Target, an insect glutathione S-transferase 1-1: MDFYYLPGSAPCRSVLLTAKNLGIELNKKLLNLMAGEHLTPEFLKINPQHTIPTLVDDGFALWESRAILVYLVEKYGKDDALFPKCPKKQAVVNQRLYFDMGTLYKSLADYYYPQIFAKQPADPELYKKIEVAFDFLNTFLEGNNYVAGDQLTVADLAILASVSTFEVLKFDFSKYANVARWYENAKKIPGWDENWEGCLEFKKFLD

Starting nanobody: DVQLVESGGGLVQPGGSLRLSCAASESISSWLVMAWYRQGPGEQRELVAVILPGIWENYADSVKGRFTISRDNAKNMVYLLMSNLRPEDTAVYYCNRGGKDPWGQGTQVTVSS

Co-folded model of the target and the binder:
Amino acid sequence: MDFYYLPGSAPCRSVLLTAKNLGIELNKKLLNLMAGEHLTPEFLKINPQHTIPTLVDDGFALWESRAILVYLVEKYGKDDALFPKCPKKQAVVNQRLYFDMGTLYKSLADYYYPQIFAKQPADPELYKKIEVAFDFLNTFLEGNNYVAGDQLTVADLAILASVSTFEVLKFDFSKYANVARWYENAKKIPGWDENWEGCLEFKKFLD
Amino acid sequence: DVQLVESGGGLVQPGGSLRLSCAASESISSWLVMAWYRQGPGEQRELVAVILPGIWENYADSVKGRFTISRDNAKNMVYLLMSNLRPEDTAVYYCNRGGKDPWGQGTQVTVSS
Repeated sequence: MDFYYLPGSAPCRSVLLTAKNLGIELNKKLLNLMAGEHLTPEFLKINPQHTIPTLVDDGFALWESRAILVYLVEKYGKDDALFPKCPKKQAVVNQRLYFDMGTLYKSLADYYYPQIFAKQPADPELYKKIEVAFDFLNTFLEGNNYVAGDQLTVADLAILASVSTFEVLKFDFSKYANVARWYENAKKIPGWDENWEGCLEFKKFLD
Repeated sequence: DVQLVESGGGLVQPGGSLRLSCAASESISSWLVMAWYRQGPGEQRELVAVILPGIWENYADSVKGRFTISRDNAKNMVYLLMSNLRPEDTAVYYCNRGGKDPWGQGTQVTVSS
């Protein structure tokens, strides 16, 4: 199945982490956003929103990284560990995926992207939103080894890609003891080295 | 060597609309970020709108819902559609690739009170 991506993109890295933990292989297609390859008529026929990551599985096109994670587990998982079928457990996994999209990663983009891509000064009010997001994440991990409970799920893989992006941007989350504990253990998850190499690619935008 | 030429400014009444254009002297296809900035009298240049296609689009709070940035890589053009203009929108408007040299001369927008 074809996977259109860039390694520096946290949403793309969450898909790579999930594929690795499922033991499935993706036909990686590096999409050069600098050259506008996401805006060609050919790519727009695949994904009219022209975003990455984009997956094509036997003619089935799907984008939105967090939807791709769930699709891969449900279609190709040997069991339901990464996306439990139990309604309550599944609801919490989905809740954490939406938290990542709308609170955690959003806070990263809102604070850092203006500084990186538009040379704007740091906004202290947006920095506070990052701190609030990490307070919530720390709360979710109180008494839990994983972000959605007692087992590794796609929510951990999505949030790992996001938190590792905060680390490469030099955000200090050491004061969030549960997050720090979770993150050190998460570095042992299959695919961590590839994820971190992608973070270093993202870091090049800082120069 | 690279030149940016802004146009489409002018005098407009409050509540009016303008469409600013920016022509680049070479292909912008390799330019991930394009933005509009503005500078009022005695003020610092401020970000108005920014577009990274497929990644991020953002606006200053003062213009949200009224201004729209777009780009046409095939024509080497960047646009700013401004609607419901206010006197505080009076400024020289510049297009740019994310705060990097070079800068154009800008185009004056004046909203009469």

The site combined target L33 to L39, the loop at H50, and the stretch from A109 to Q120, with F205 alongside. The nanobody's CDR1 lay against target L33, M34, F117 and F205, its CDR2 spanned H38 to F117, and its framework Y37 and L47 met A118. Numbering is sequential along each chain, not an antibody scheme. All structures and outcomes here are computed, and none was tested experimentally.

The first design carried L52I+G99F. Binder L52 had rested on target F117, while G99 only grazed K119. It scored below the start, which was retained. No reliable pose emerged; a phenyl ring in place of glycine may have crowded the interface, but the edits were not separated.

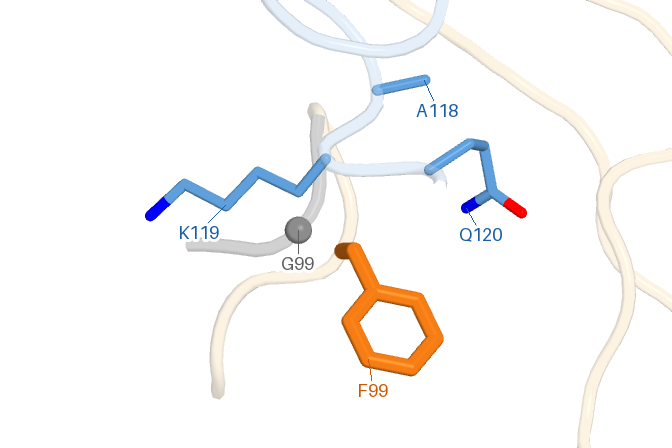
G99F near target A118, K119 and Q120, with old side chains gray, new ones orange and target residues blue. Each close-up shows one of several predicted models, with close polar atoms joined by dashes; the discussion ignores those that don't recur across predictions.

S29F+L32Y changed CDR1, where S29 had skimmed target L33 to G36 and L32 had packed against L33, M34 and F205. Predicted affinity was about unchanged, and neither edit was kept. F29 settled on target A35 and Y32 held M34 and F205, but backbone hydrogen bonds to M34 and H38 disappeared. Gains and losses may have cancelled.

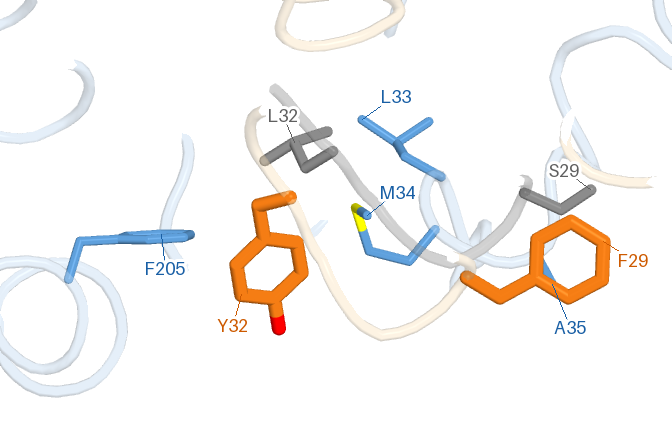
S29F+L32Y with target L33, M34, A35 and F205.

P53N replaced a proline that lay against target H38 and L39 and hydrogen-bonded to H38 through its backbone. Predicted affinity decreased sharply, and the edit was dropped. The complex could not be modelled with confidence. Asparagine's amide may be too bulky for this spot.

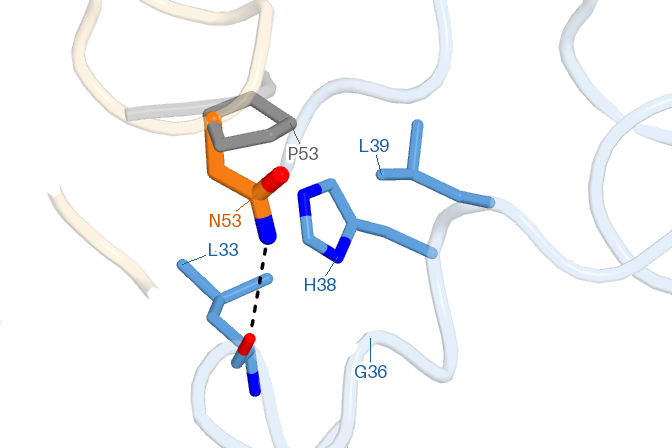
P53N beside target L33, G36, H38 and L39.

In S30W, the outgoing serine had a backbone hydrogen bond to the backbone of target M34. The design scored level with the start, which stayed in place. W30 merely brushed M34 and the bond was gone, suggesting that neither the bond nor a large ring here mattered much.

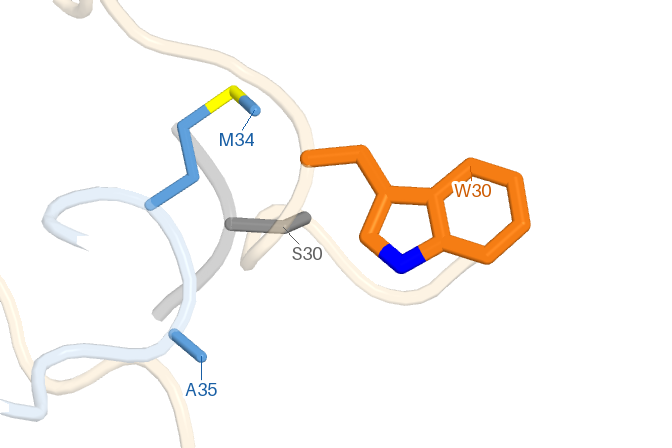
S30W next to target M34 and A35.

K100E reversed a CDR3 charge on the fringe of target K119. Predicted affinity increased, making this the best design so far. E100 still made only slight contact with K119, and the bond from binder S30 to target M34 was lost. The likely benefit was electrostatic: an acid near a lysine replaces repulsion with attraction, even without close contact.

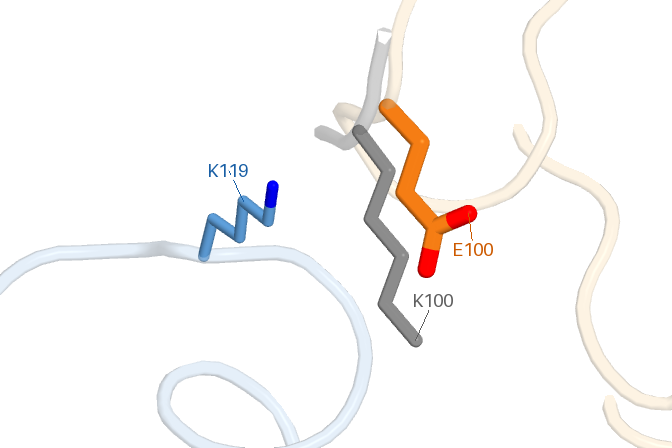
K100E and target K119.

L52P+G98H altered the leucine on target F117 and a glycine at the edge of F117, A118 and K119. It scored far below the K100E design and was discarded. Its placement on the target was uncertain. Proline could have distorted CDR2, or histidine could have lacked room at position 98.

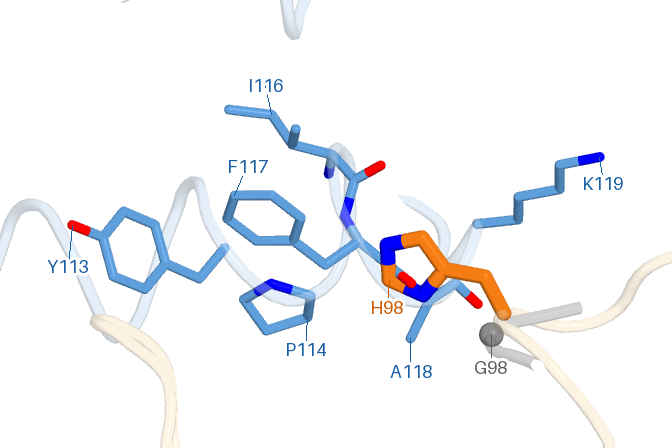
G98H, laid onto the earlier design's pose, near target Y113, P114 and I116 to K119.

Next came L52I+P53S. Binder L52 had contacted target F117, and P53 had touched L39 and made its backbone bond to H38. The pair was superior by the score and joined K100E in the best design so far. Binder I52 reached target Y113 as well as F117, and S53 hydrogen-bonded to H38. Binder L32, I55 and W56 gained packing on F117, Y113 and A109 respectively, although G54 lost its bond to H50. A small polar residue at 53 may have let the loop settle closer to the aromatics. Since L52I was tolerated here, G99F became the likelier cause of the first design's decline.

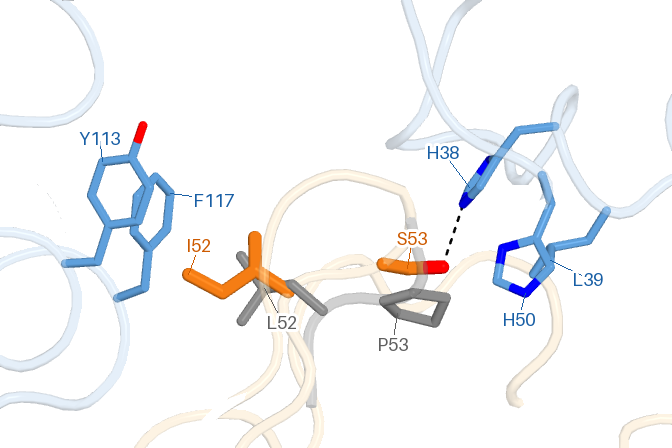
L52I+P53S among target H38, L39, H50, Y113 and F117.

I52F+G54P edited the isoleucine on target Y113 and F117 and a glycine lying loosely by target H38 and H50 to I52. Predicted affinity was much lower, so both edits were left behind. No dependable binding mode was found. Phenylalanine may have overfilled the space, or proline may have forbidden a turn that glycine allows.

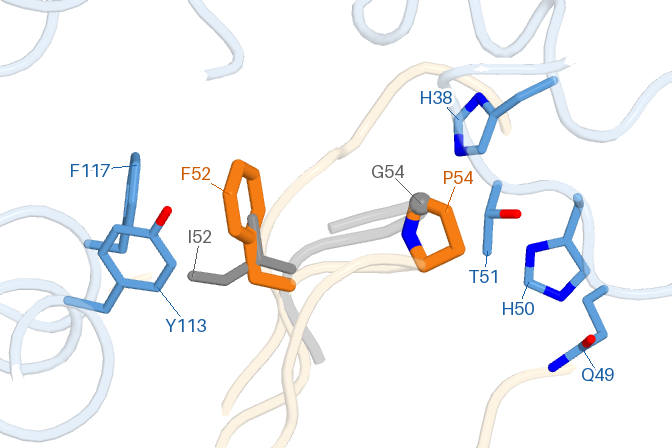
I52F+G54P with target H38, Q49 to T51, Y113 and F117.

G54T+W56A changed the same glycine and the tryptophan that covered target A109, D110, Y113 and P114. This was predicted to impair binding severely and was not adopted. The pose was again unresolved. Removing the indole presumably gave up a broad packing surface, though a branched residue at 54 could also have strained the loop.

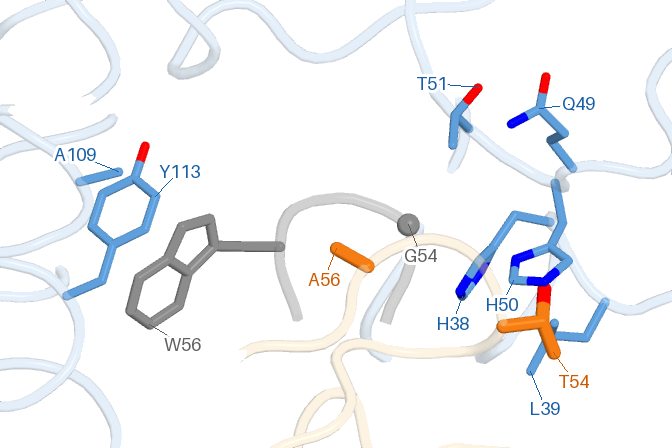
G54T+W56A, laid onto the earlier design's pose, near target H38, L39, H50, A109 and Y113.

In S29L+M34L, binder S29 had only grazed target G36, and binder M34 had no consistent target contact. It scored above the best design so far and took its place. L29 packed against target G36 and L39, while binder L34 stayed out of the interface. The new hydrophobic contact is the more evident explanation, but an internal effect of M34L cannot be excluded.

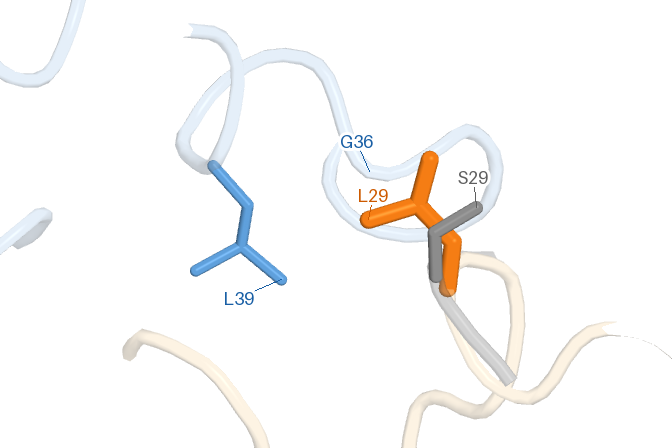
S29L by target G36 and L39.

L32H+V33I involved two binder residues on target F117, with L32 also touching target M34 and F205. The design was far inferior by the score and was set aside. I33 kept F117, but H32 lost all of leucine's partners and lay on target L33 instead. Polar histidine probably suited this hydrophobic patch poorly, whereas the larger ring of tyrosine had earlier held M34 and F205. V33I may also have contributed.

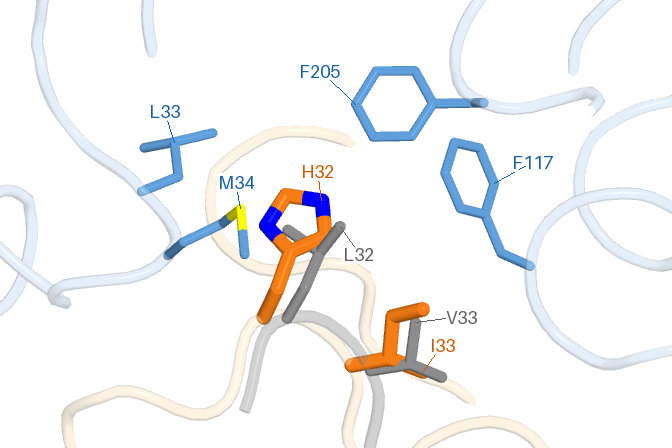
L32H+V33I with target L33, M34, F117 and F205.

G98W was made alone, at the glycine bordering target F117, A118 and K119. Predicted affinity fell steeply, and the glycine was retained. No trustworthy pose remained. Together with the design containing G98H, this suggested little room for a large side chain here.

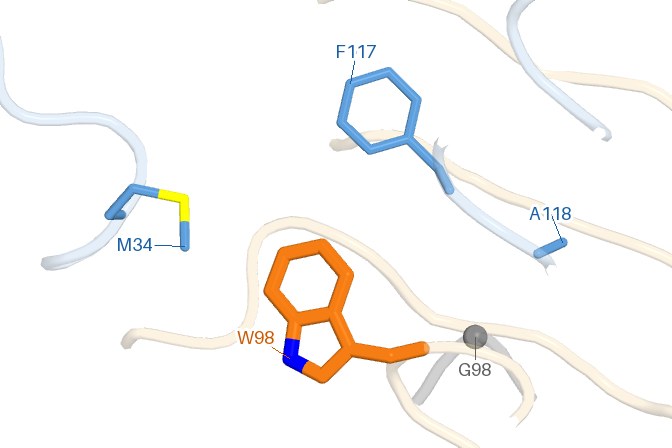
G98W near target M34, F117 and A118.

E100D shortened the glutamate, which by now formed a salt bridge with target K119. The score hardly moved, so E100 stayed. D100 made the same bridge, implying that charge mattered more than reach.

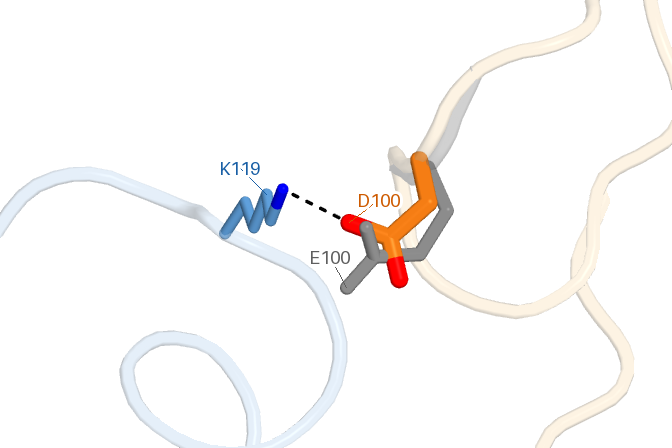
E100D and target K119.

L29M+G98Q replaced the leucine on target G36 and L39 and the glycine skirting F117 to K119. Predicted affinity was far lower, and neither edit was carried forward. Both new side chains touched the target only lightly, and framework Y37 and L47 lost their hold on target A118. Glutamine may have pushed that region away, consistent with the other substitutions at 98, while M29 gave up leucine's packing.

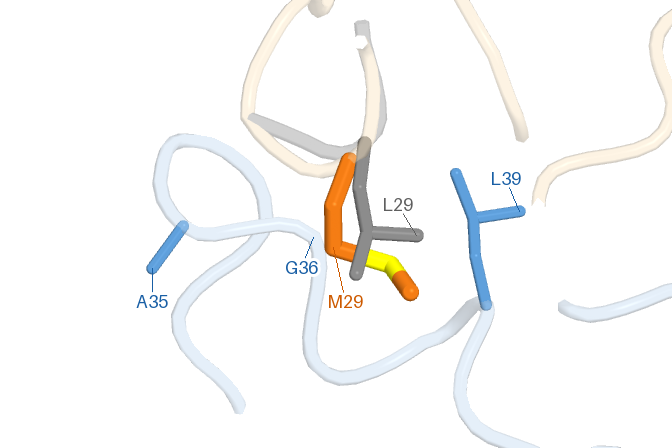
L29M beside target A35, G36 and L39.

I52L+S53A changed the isoleucine on target Y113 and F117 and the serine bonded to H38. It scored below the best design so far and was not kept. L52 retained both aromatics, and A53 touched L39 and bonded to H38 through its backbone, but binder L32 lost F117. The missing hydroxyl or the altered branching at 52 may have been responsible; the contacts do not settle which.

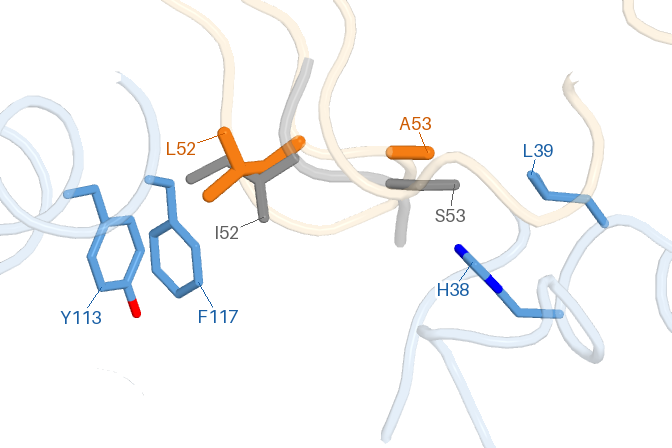
I52L+S53A with target H38, L39, Y113 and F117.

The best design overall carried S29L+M34L+L52I+P53S+K100E. It scored far above the start, with a confidently predicted interface.

Final nanobody: DVQLVESGGGLVQPGGSLRLSCAASESILSWLVLAWYRQGPGEQRELVAVIISGIWENYADSVKGRFTISRDNAKNMVYLLMSNLRPEDTAVYYCNRGGEDPWGQGTQVTVSS

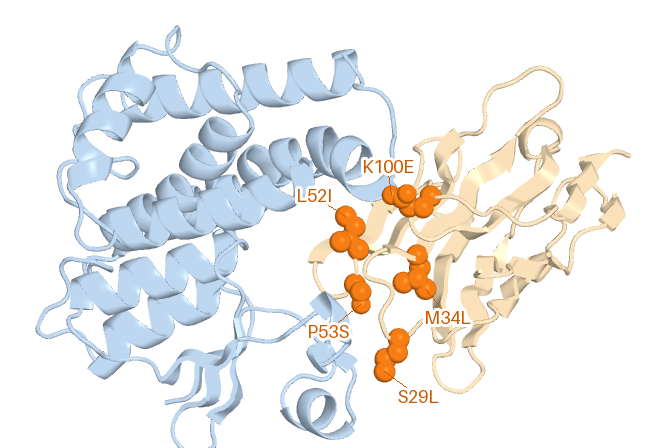
The final complex, with the target pale blue, the binder pale orange and side chains that differ from the start as orange spheres.

The predictions favor hydrophobic coverage of target Y113 and F117. Binder L32, V33 and I52 surrounded F117, with L32 also on target M34 and F205. I55 bridged target L33 and Y113, and W56 covered A109, D110, Y113 and P114. Leucine at 29 added packing on target G36 and L39, while framework Y37 hydrogen-bonded to the backbone of A118 and L47 lay on A118 and Q120. Among polar contacts, the predictions favor a small hydrogen-bonding residue at 53 for target H38, best as serine paired with I52, and either acid at 100 for target K119.

They disfavor lysine at 100, asparagine at 53 and bulk at 98, and tryptophan at 30 offered nothing. Keeping G54, W56 and G99, and avoiding histidine at 32 and proline or phenylalanine at 52, also looks prudent, though that evidence came only from paired edits.